# Designing a minibinder against a Streptomyces SCP2 domain

We start with a helical minibinder of 94 residues, which lays its first two helices against our target, an SCP2 sterol-binding domain-containing protein from Streptomyces.

The target: MTSPTAATPSATPPGQVGNLQFLTEEYFRHFAALAEALPRIERANVDVHYAVHQAPGGDIDYSLRIRSGRVARIGLGALKRPNLRISVHYEDLRDLHTGRQHPAAAFMKGVMKVAGDRAALMDLMLVLQTAQYQQLMARLAQETNHG

The starting binder: NLVKALKEFLKELAEDLVKQGSSFKSLISSFSVFLSAFKPEFLKEFGPEEAEESFKELLEFAKKKIKKYRKFFPVDEEEYEKELKKLLKEVKKN

Co-folded model of the target and the binder:
């Protein structure tokens, strides 16, 4: 007996944000909603400040706070005392977001300039390597207009 | 070139963890995460014939650093061997 799988259309139900713009408040709210699926990882507690250069509307600062492997906050704004500062050009970040460039390769080529606690970087990478995070990024990329 | 850069990063990572008073489990877990993240890049960098040997060089360096820095952690021989086996098993899965 074979059950036909009802295809779940990629269309979003009523109340959706539609075509999200990359690195806006609405983008980060959706990121946070999708991040509810992330697993608990007790050792992963890290505050990350992203400095994004040469975005179409000028430089963007955003922050990501991870507690026990889950997103406690993500949104526009700098942090005074981050564990990590990551500096990256907008176009390179877009390529990472869309899967055109792999994070490990970007780090080694100097595309992402990382300053701060190396142990914190490992904790961040532990979160980034989960299947749930990869699914989050893939979903977000499908729903986002990167310009 | 890639192997040299990654060796230097591992050395610096171990030094940071010692300075921070981190656990031996944190050292092992951090090395495991790092090695697992970069293992796929070796195929891209060296091609199929050389990637395994080149990654093995990095892995042996990592094992050497773990042994060298062991004295800075309150870990007995049994825990040391157990944690090292965990790292090798995790890296092999990728």

On binder helix 1, F9 and L13 meet a patch formed by the target's F107, R118, L121 and M122, while E12 and D16 form salt bridges with R118. Helix 2 brings V33, F34 and F38 against a greasy surface that includes the target's M108, M122 and M125.

The structures and the effects on binding are all computed, and none is measured. Each variant is built on, and compared with, the best design so far, which we call the template.

## 1. F38E

Consider F38E, which is predicted to worsen binding greatly. The binder's F38 rests against the target's A104, F107 and M108, and with glutamate there, the complex cannot be modelled reliably. The likely trouble is a charge on a nonpolar patch that offers it no partner. We keep the starting design.

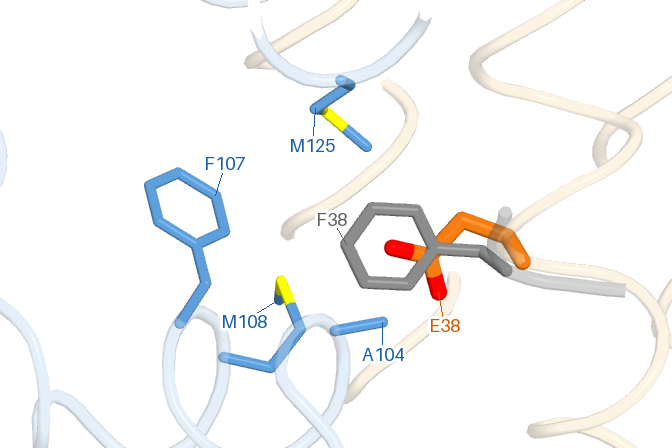
F38E, overlaid on the template's pose near target A104, F107 and M108, with the old side chain gray, the new one orange and the target's residues blue. The close-ups each come from a single predicted structure, whose polar contacts are dashed; the text follows the consensus of the predictions, so the two can differ.

## 2. F9L/L13Q/L17V/F34M

Following F9L/L13Q/L17V/F34M, the binder is expected to hold the target far less tightly, and its placement becomes uncertain. In the template, F9, L13 and F34 all touch the target's M122, while L17 only grazes A119. Shrinking F9 and making L13 polar could both erode that hydrophobic core, but we cannot single out either.

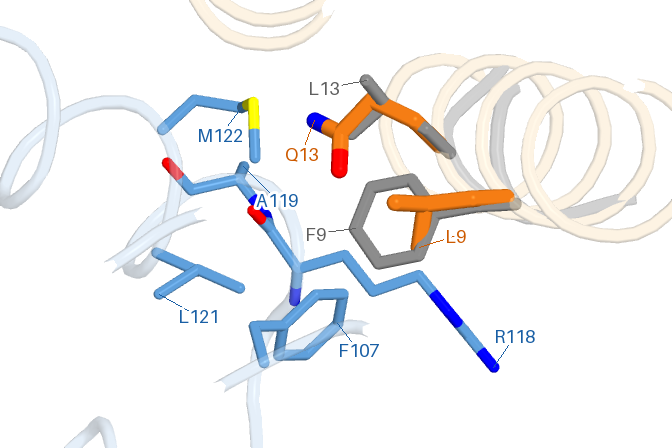
F9L and L13Q, overlaid on the template's pose near target F107, R118 and M122.

## 3. F9L/V33A/A37G/F38Y

It seems that the F9L/V33A/A37G/F38Y variant binds much more weakly in the prediction, again with no dependable arrangement. Alanine would cover less of the target's M125 and L126 than V33 does, glycine may loosen the helix, and tyrosine brings a hydroxyl to a greasy patch. F9L recurs here, but it is never tested alone.

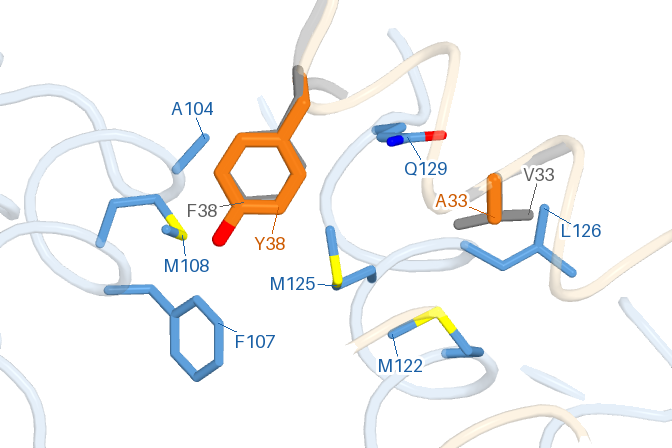
F38Y and V33A, overlaid on the template's pose near target F107, M108, M125 and L126.

## 4. Q20K/S30K/F38M/F46K

What Q20K/S30K/F38M/F46K does, basically, is leave predicted binding as it was. The binder's K20 turns a hydrogen bond with the target's D117 into a salt bridge. K30 gives up serine's hydrogen bond to R43 and pairs with D123. M38 keeps A104 and M108 but loses F107, and position 46 stays off the interface. Gains and losses may cancel, and the starting design remains our template.

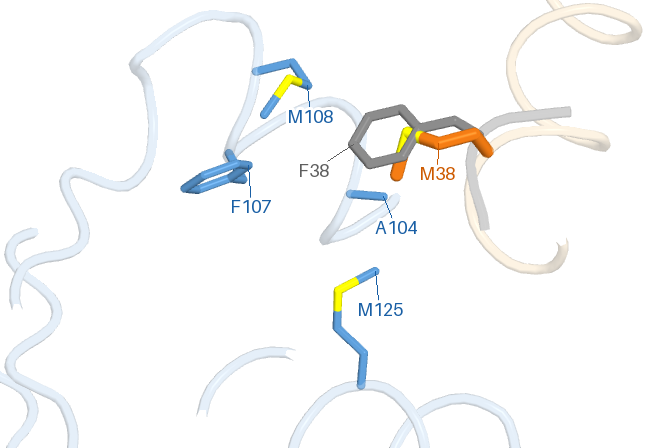
F38M beside target A104, F107 and M108.

## 5. Q20K/S26H/F38M/F72E

Consider Q20K/S26H/F38M/F72E, which improves computed binding. K20 again pairs with the target's D117, and this time M38 keeps F107 along with A104 and M108. H26 hydrogen-bonds to the target's R43, which the shorter serine hardly reached. Position 72, on helix 3, has no lasting contact either way.

Q20K and F38M also appear in variant 4, so the difference may lie in gaining H26 or keeping S30, though nothing isolates it. This becomes our template.

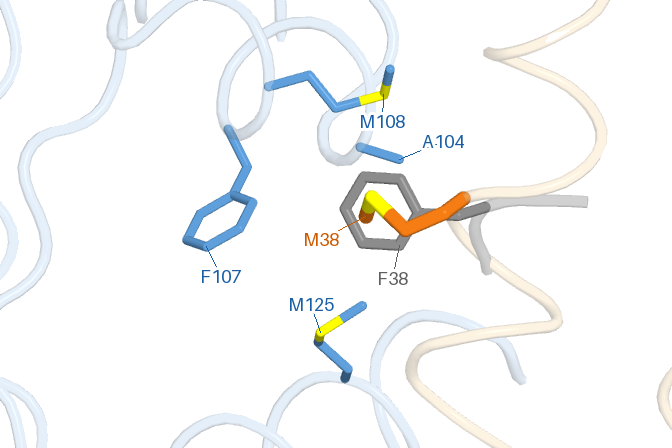
F38M among target A104, F107, M108 and M125.

## 6. L13W/E41M

Following L13W/E41M, the modelled binder grips far less tightly and finds no convincing position. L13 fits against the target's R118 and M122, where tryptophan may be too large. Methionine at 41 cannot keep glutamate's hydrogen bond to the target's H102. Either change could be responsible, and neither is kept.

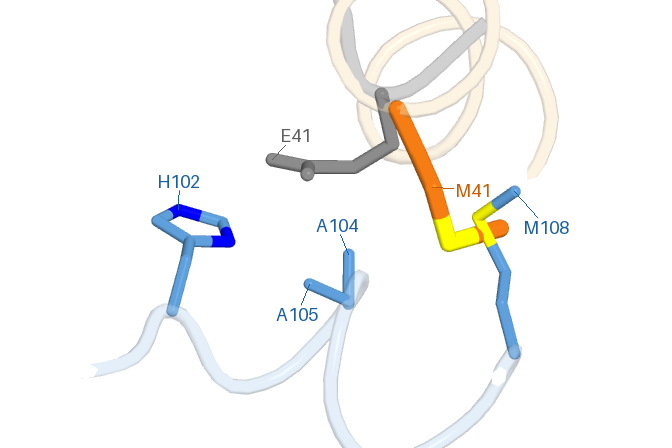
E41M, overlaid on the template's pose near target H102, A104, A105 and M108.

## 7. H26K/F42Y

It seems that the H26K/F42Y variant is about as strong a predicted binder as the template. K26 trades the hydrogen bond to the target's R43 for a salt bridge with D123, but also brings its positive charge close to that arginine. Attraction and repulsion plausibly offset each other. Y42 leans on the target's M108 as phenylalanine does. The template stands.

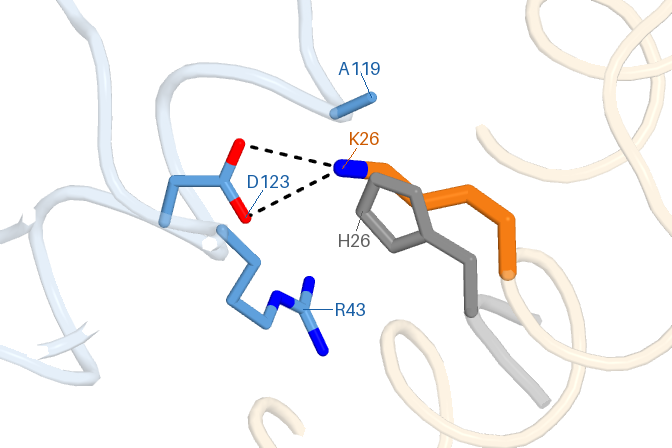
H26K with target R43, A119 and D123.

## 8. E41G

What E41G does, basically, is boost predicted binding. The binder's E41 hydrogen-bonds to the target's H102 and presses against A104, A105 and M108, whereas glycine only brushes them. Meanwhile, the binder's P40 gains contact with H102, and L6 with F107 and M108.

Why would removing a side chain help? Perhaps the helices settle together more comfortably without a bulky, charged group between them, enough to outweigh a hydrogen bond. We carry G41 forward.

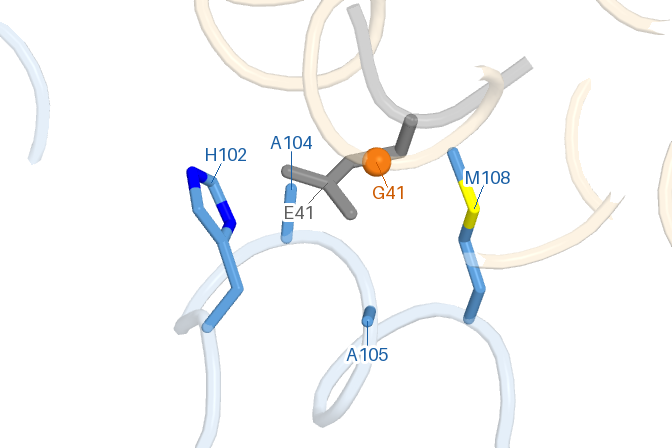
E41G facing target H102, A104, A105 and M108.

## 9. A5T

Consider A5T, which leaves modelled binding essentially alone. Position 5 is on binder helix 1, and neither alanine nor threonine makes a persistent contact with the target, so the extra bulk probably has little to act on. We keep alanine.

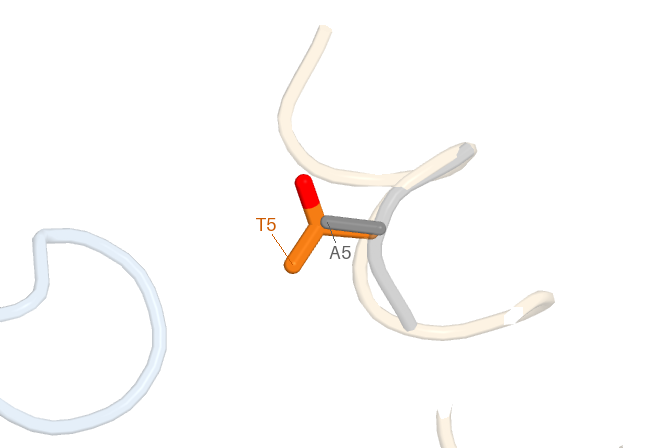
A5T, with no target residue close enough to be drawn.

## 10. S22K/P40H

Following S22K/P40H, the binder is predicted to hold the target more tightly. Position 22 is in a loop clear of the target, and H40 touches the target's H102 less than proline does, so these contacts don't explain the gain.

Elsewhere, the binder's K20, H26 and V33 settle against A119, R43 and Q129, respectively, while L6 loses F107. Removing a proline may relax helix 2, but that is conjecture. Both changes join the template.

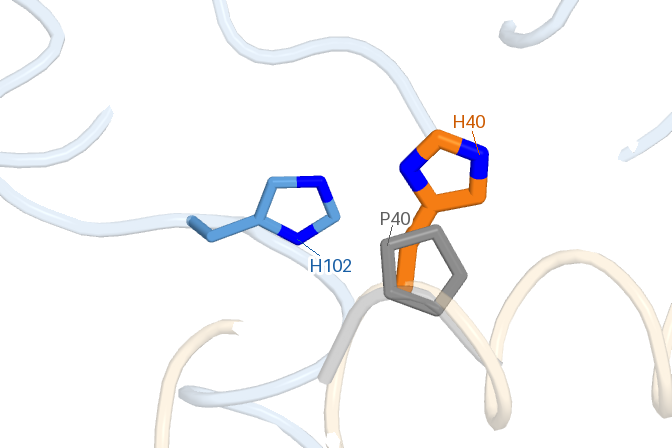
P40H next to target H102.

## 11. L17F/S29N/S30D/E45Q

It seems that the L17F/S29N/S30D/E45Q variant binds far less strongly, as modelled. N29 loses serine's hydrogen bond to the target's R43. D30 forms a salt bridge with R43 but sits near the like-charged D123. Q45 still touches the target's A105 and K109, but without glutamate's salt bridge to K109. F17, like leucine, only skims A119. The disturbed polar pairings probably share the cost, and we keep none of these changes.

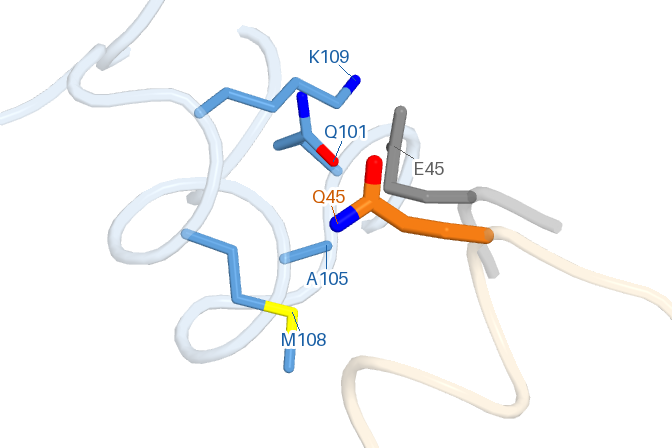
E45Q near target A105, M108 and K109.

## 12. A37I

What A37I does, basically, is reduce computed binding. The binder's A37 scarcely reaches the target's A104, M125 and Q129. Isoleucine makes firm contact with them, but the backbone hydrogen bond between the binder's V33 and Q129 disappears. The larger side chain may prop the helices apart, so more contact need not mean a better fit. Alanine stays.

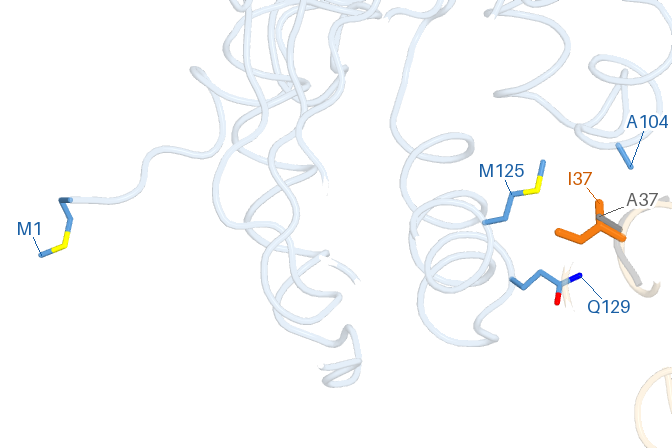
A37I among target A104, M125 and Q129.

## 13. S30K/A37I

Consider S30K/A37I, which sharply worsens predicted binding. I37 touches the same target residues as before, and K30 pairs with D123. But the target's R43 loses its hydrogen bonds from both S30 and H26, and the binder's L13 shifts from M122 to A119.

The drop exceeds that of A37I alone, so S30K appears costly here. In variant 4, there is no H26 to disturb, and other changes may mask a cost. The template is unchanged.

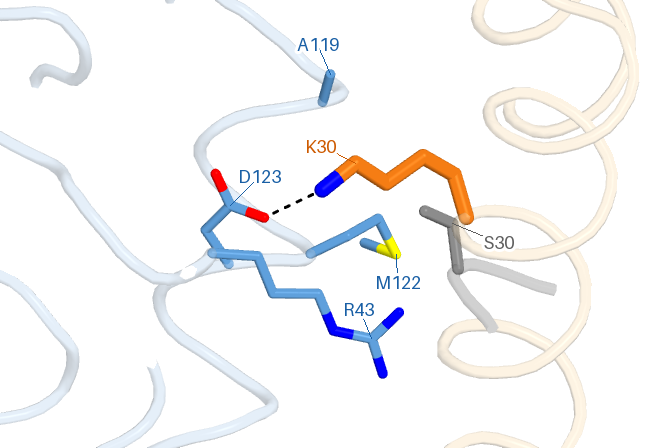
S30K with target R43, M122 and D123.

## 14. G41V

Following G41V, we expect the binder to hold less tightly. Valine makes fuller contact with the target's A104, A105 and M108, but the binder's V33 loses side-chain contact with M122 and Q129, and M38 loses A104. Since glycine is favored over both glutamate and valine, the problem at 41 looks like size, and not just charge. We keep glycine.

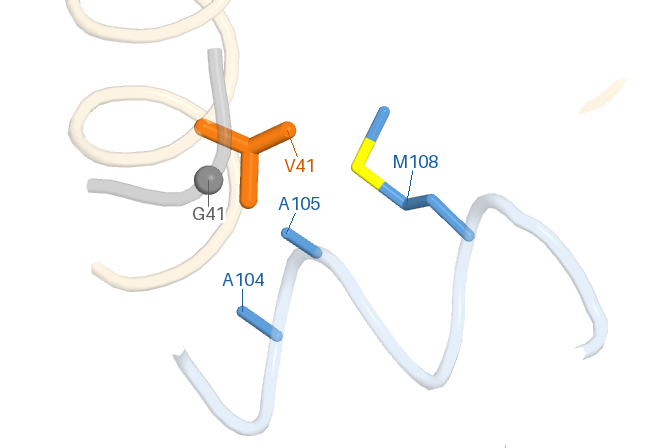
G41V against target A104, A105 and M108.

## 15. F31L

It seems that the F31L variant binds about as strongly as the template in the calculation. Position 31 is on binder helix 2 but does not engage the target with either side chain. The binder's V33 loses some contact with M122 and Q129, at no evident cost, so those same losses may not be what hurts G41V. F31 stays.

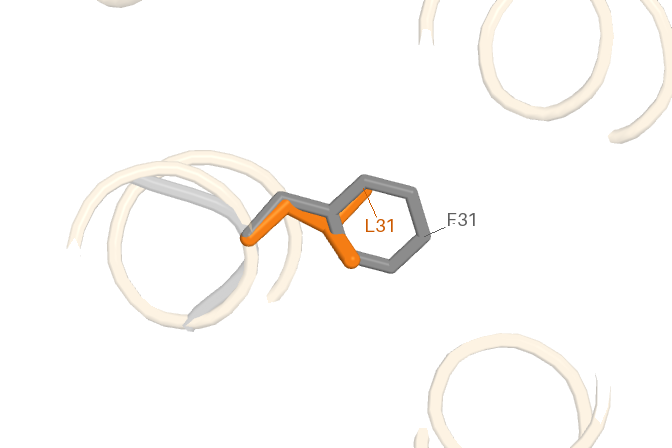
F31L, with no target residue near enough to be shown.

## 16. D16E/H26S/F42L/P74G

What D16E/H26S/F42L/P74G does, basically, is lower predicted binding. E16 keeps the salt bridge with the target's R118 and adds hydrogen bonds to the backbone of R118 and A119, but it also approaches the negative D117. S26 gives up histidine's hydrogen bond to R43. L42 still touches M108, and position 74 lies in a loop off the interface. Repulsion at 16 and the loss at 26 are both plausible causes. We keep the template.

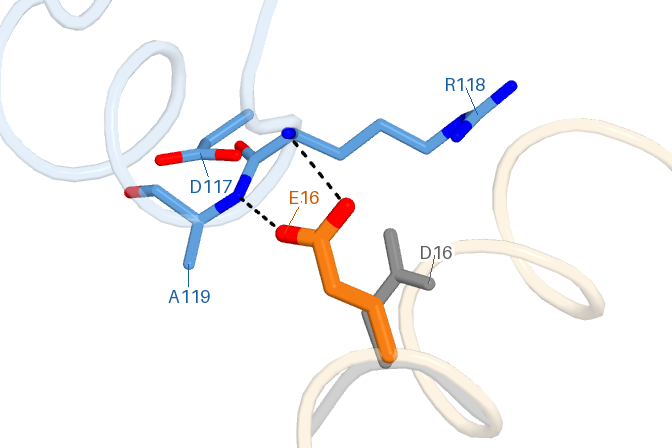
D16E beside target D117, R118 and A119.

## 17. L17M/V33I/F34R/G41E

Consider L17M/V33I/F34R/G41E, which is predicted to weaken binding severely, leaving no trustworthy model of the complex. F34R puts a charge where phenylalanine meets the target's F107 and M122, and G41E reverses an earlier gain. Those are the natural suspects, although I33 could also crowd M125 and L126, and the effect of M17 at the edge is unknown.

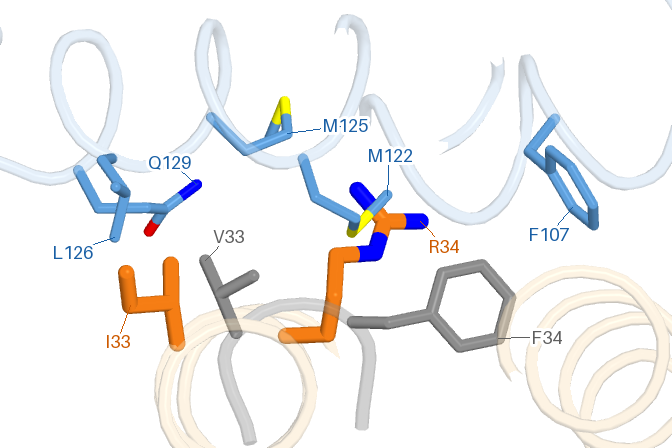
V33I and F34R, overlaid on the template's pose near target F107, M122, M125 and L126.

## The resulting design

The best design overall is variant 10, which carries Q20K/S22K/S26H/F38M/P40H/E41G/F72E. Its predicted binding is far better than the starting design's, and its interface is modelled with confidence.

Its sequence: NLVKALKEFLKELAEDLVKKGKSFKHLISSFSVFLSAMKHGFLKEFGPEEAEESFKELLEFAKKKIKKYRKEFPVDEEEYEKELKKLLKEVKKN

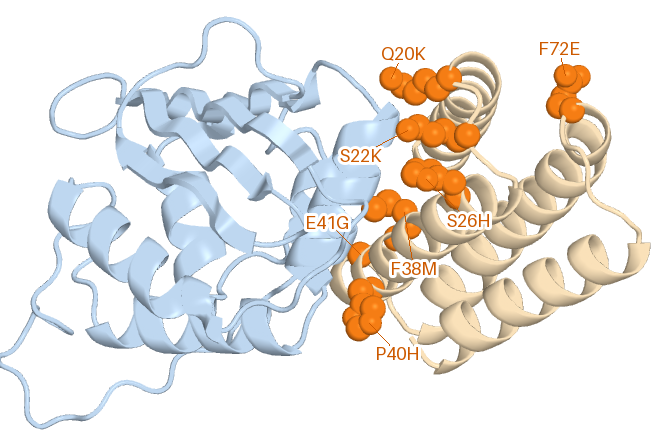
The whole final complex, with the target pale blue, the binder pale orange and the side chains that differ from the start as orange spheres.

So what does this target want? The predictions favor a hydrophobic center, with the binder's F9, L13, V33 and F34 around the target's M122, and M38 and F42 against M108. Position 38 accepts phenylalanine or methionine, while a negative charge there is strongly disfavored.

Around that center, they favor matched polar partners: the binder's E12 and D16 for the target's R118, K20 for D117, E45 for K109, and H26, S29 and S30 for R43. Evidence for most of these comes from combined changes. Charges at 26 or 30 call for caution, because the oppositely charged R43 and D123 are both within reach.

Finally, the predictions favor leaving room where helix 2 passes the target's A104, with alanine at 37 and glycine at 41. Avoid bulk at those positions, even when it adds contact.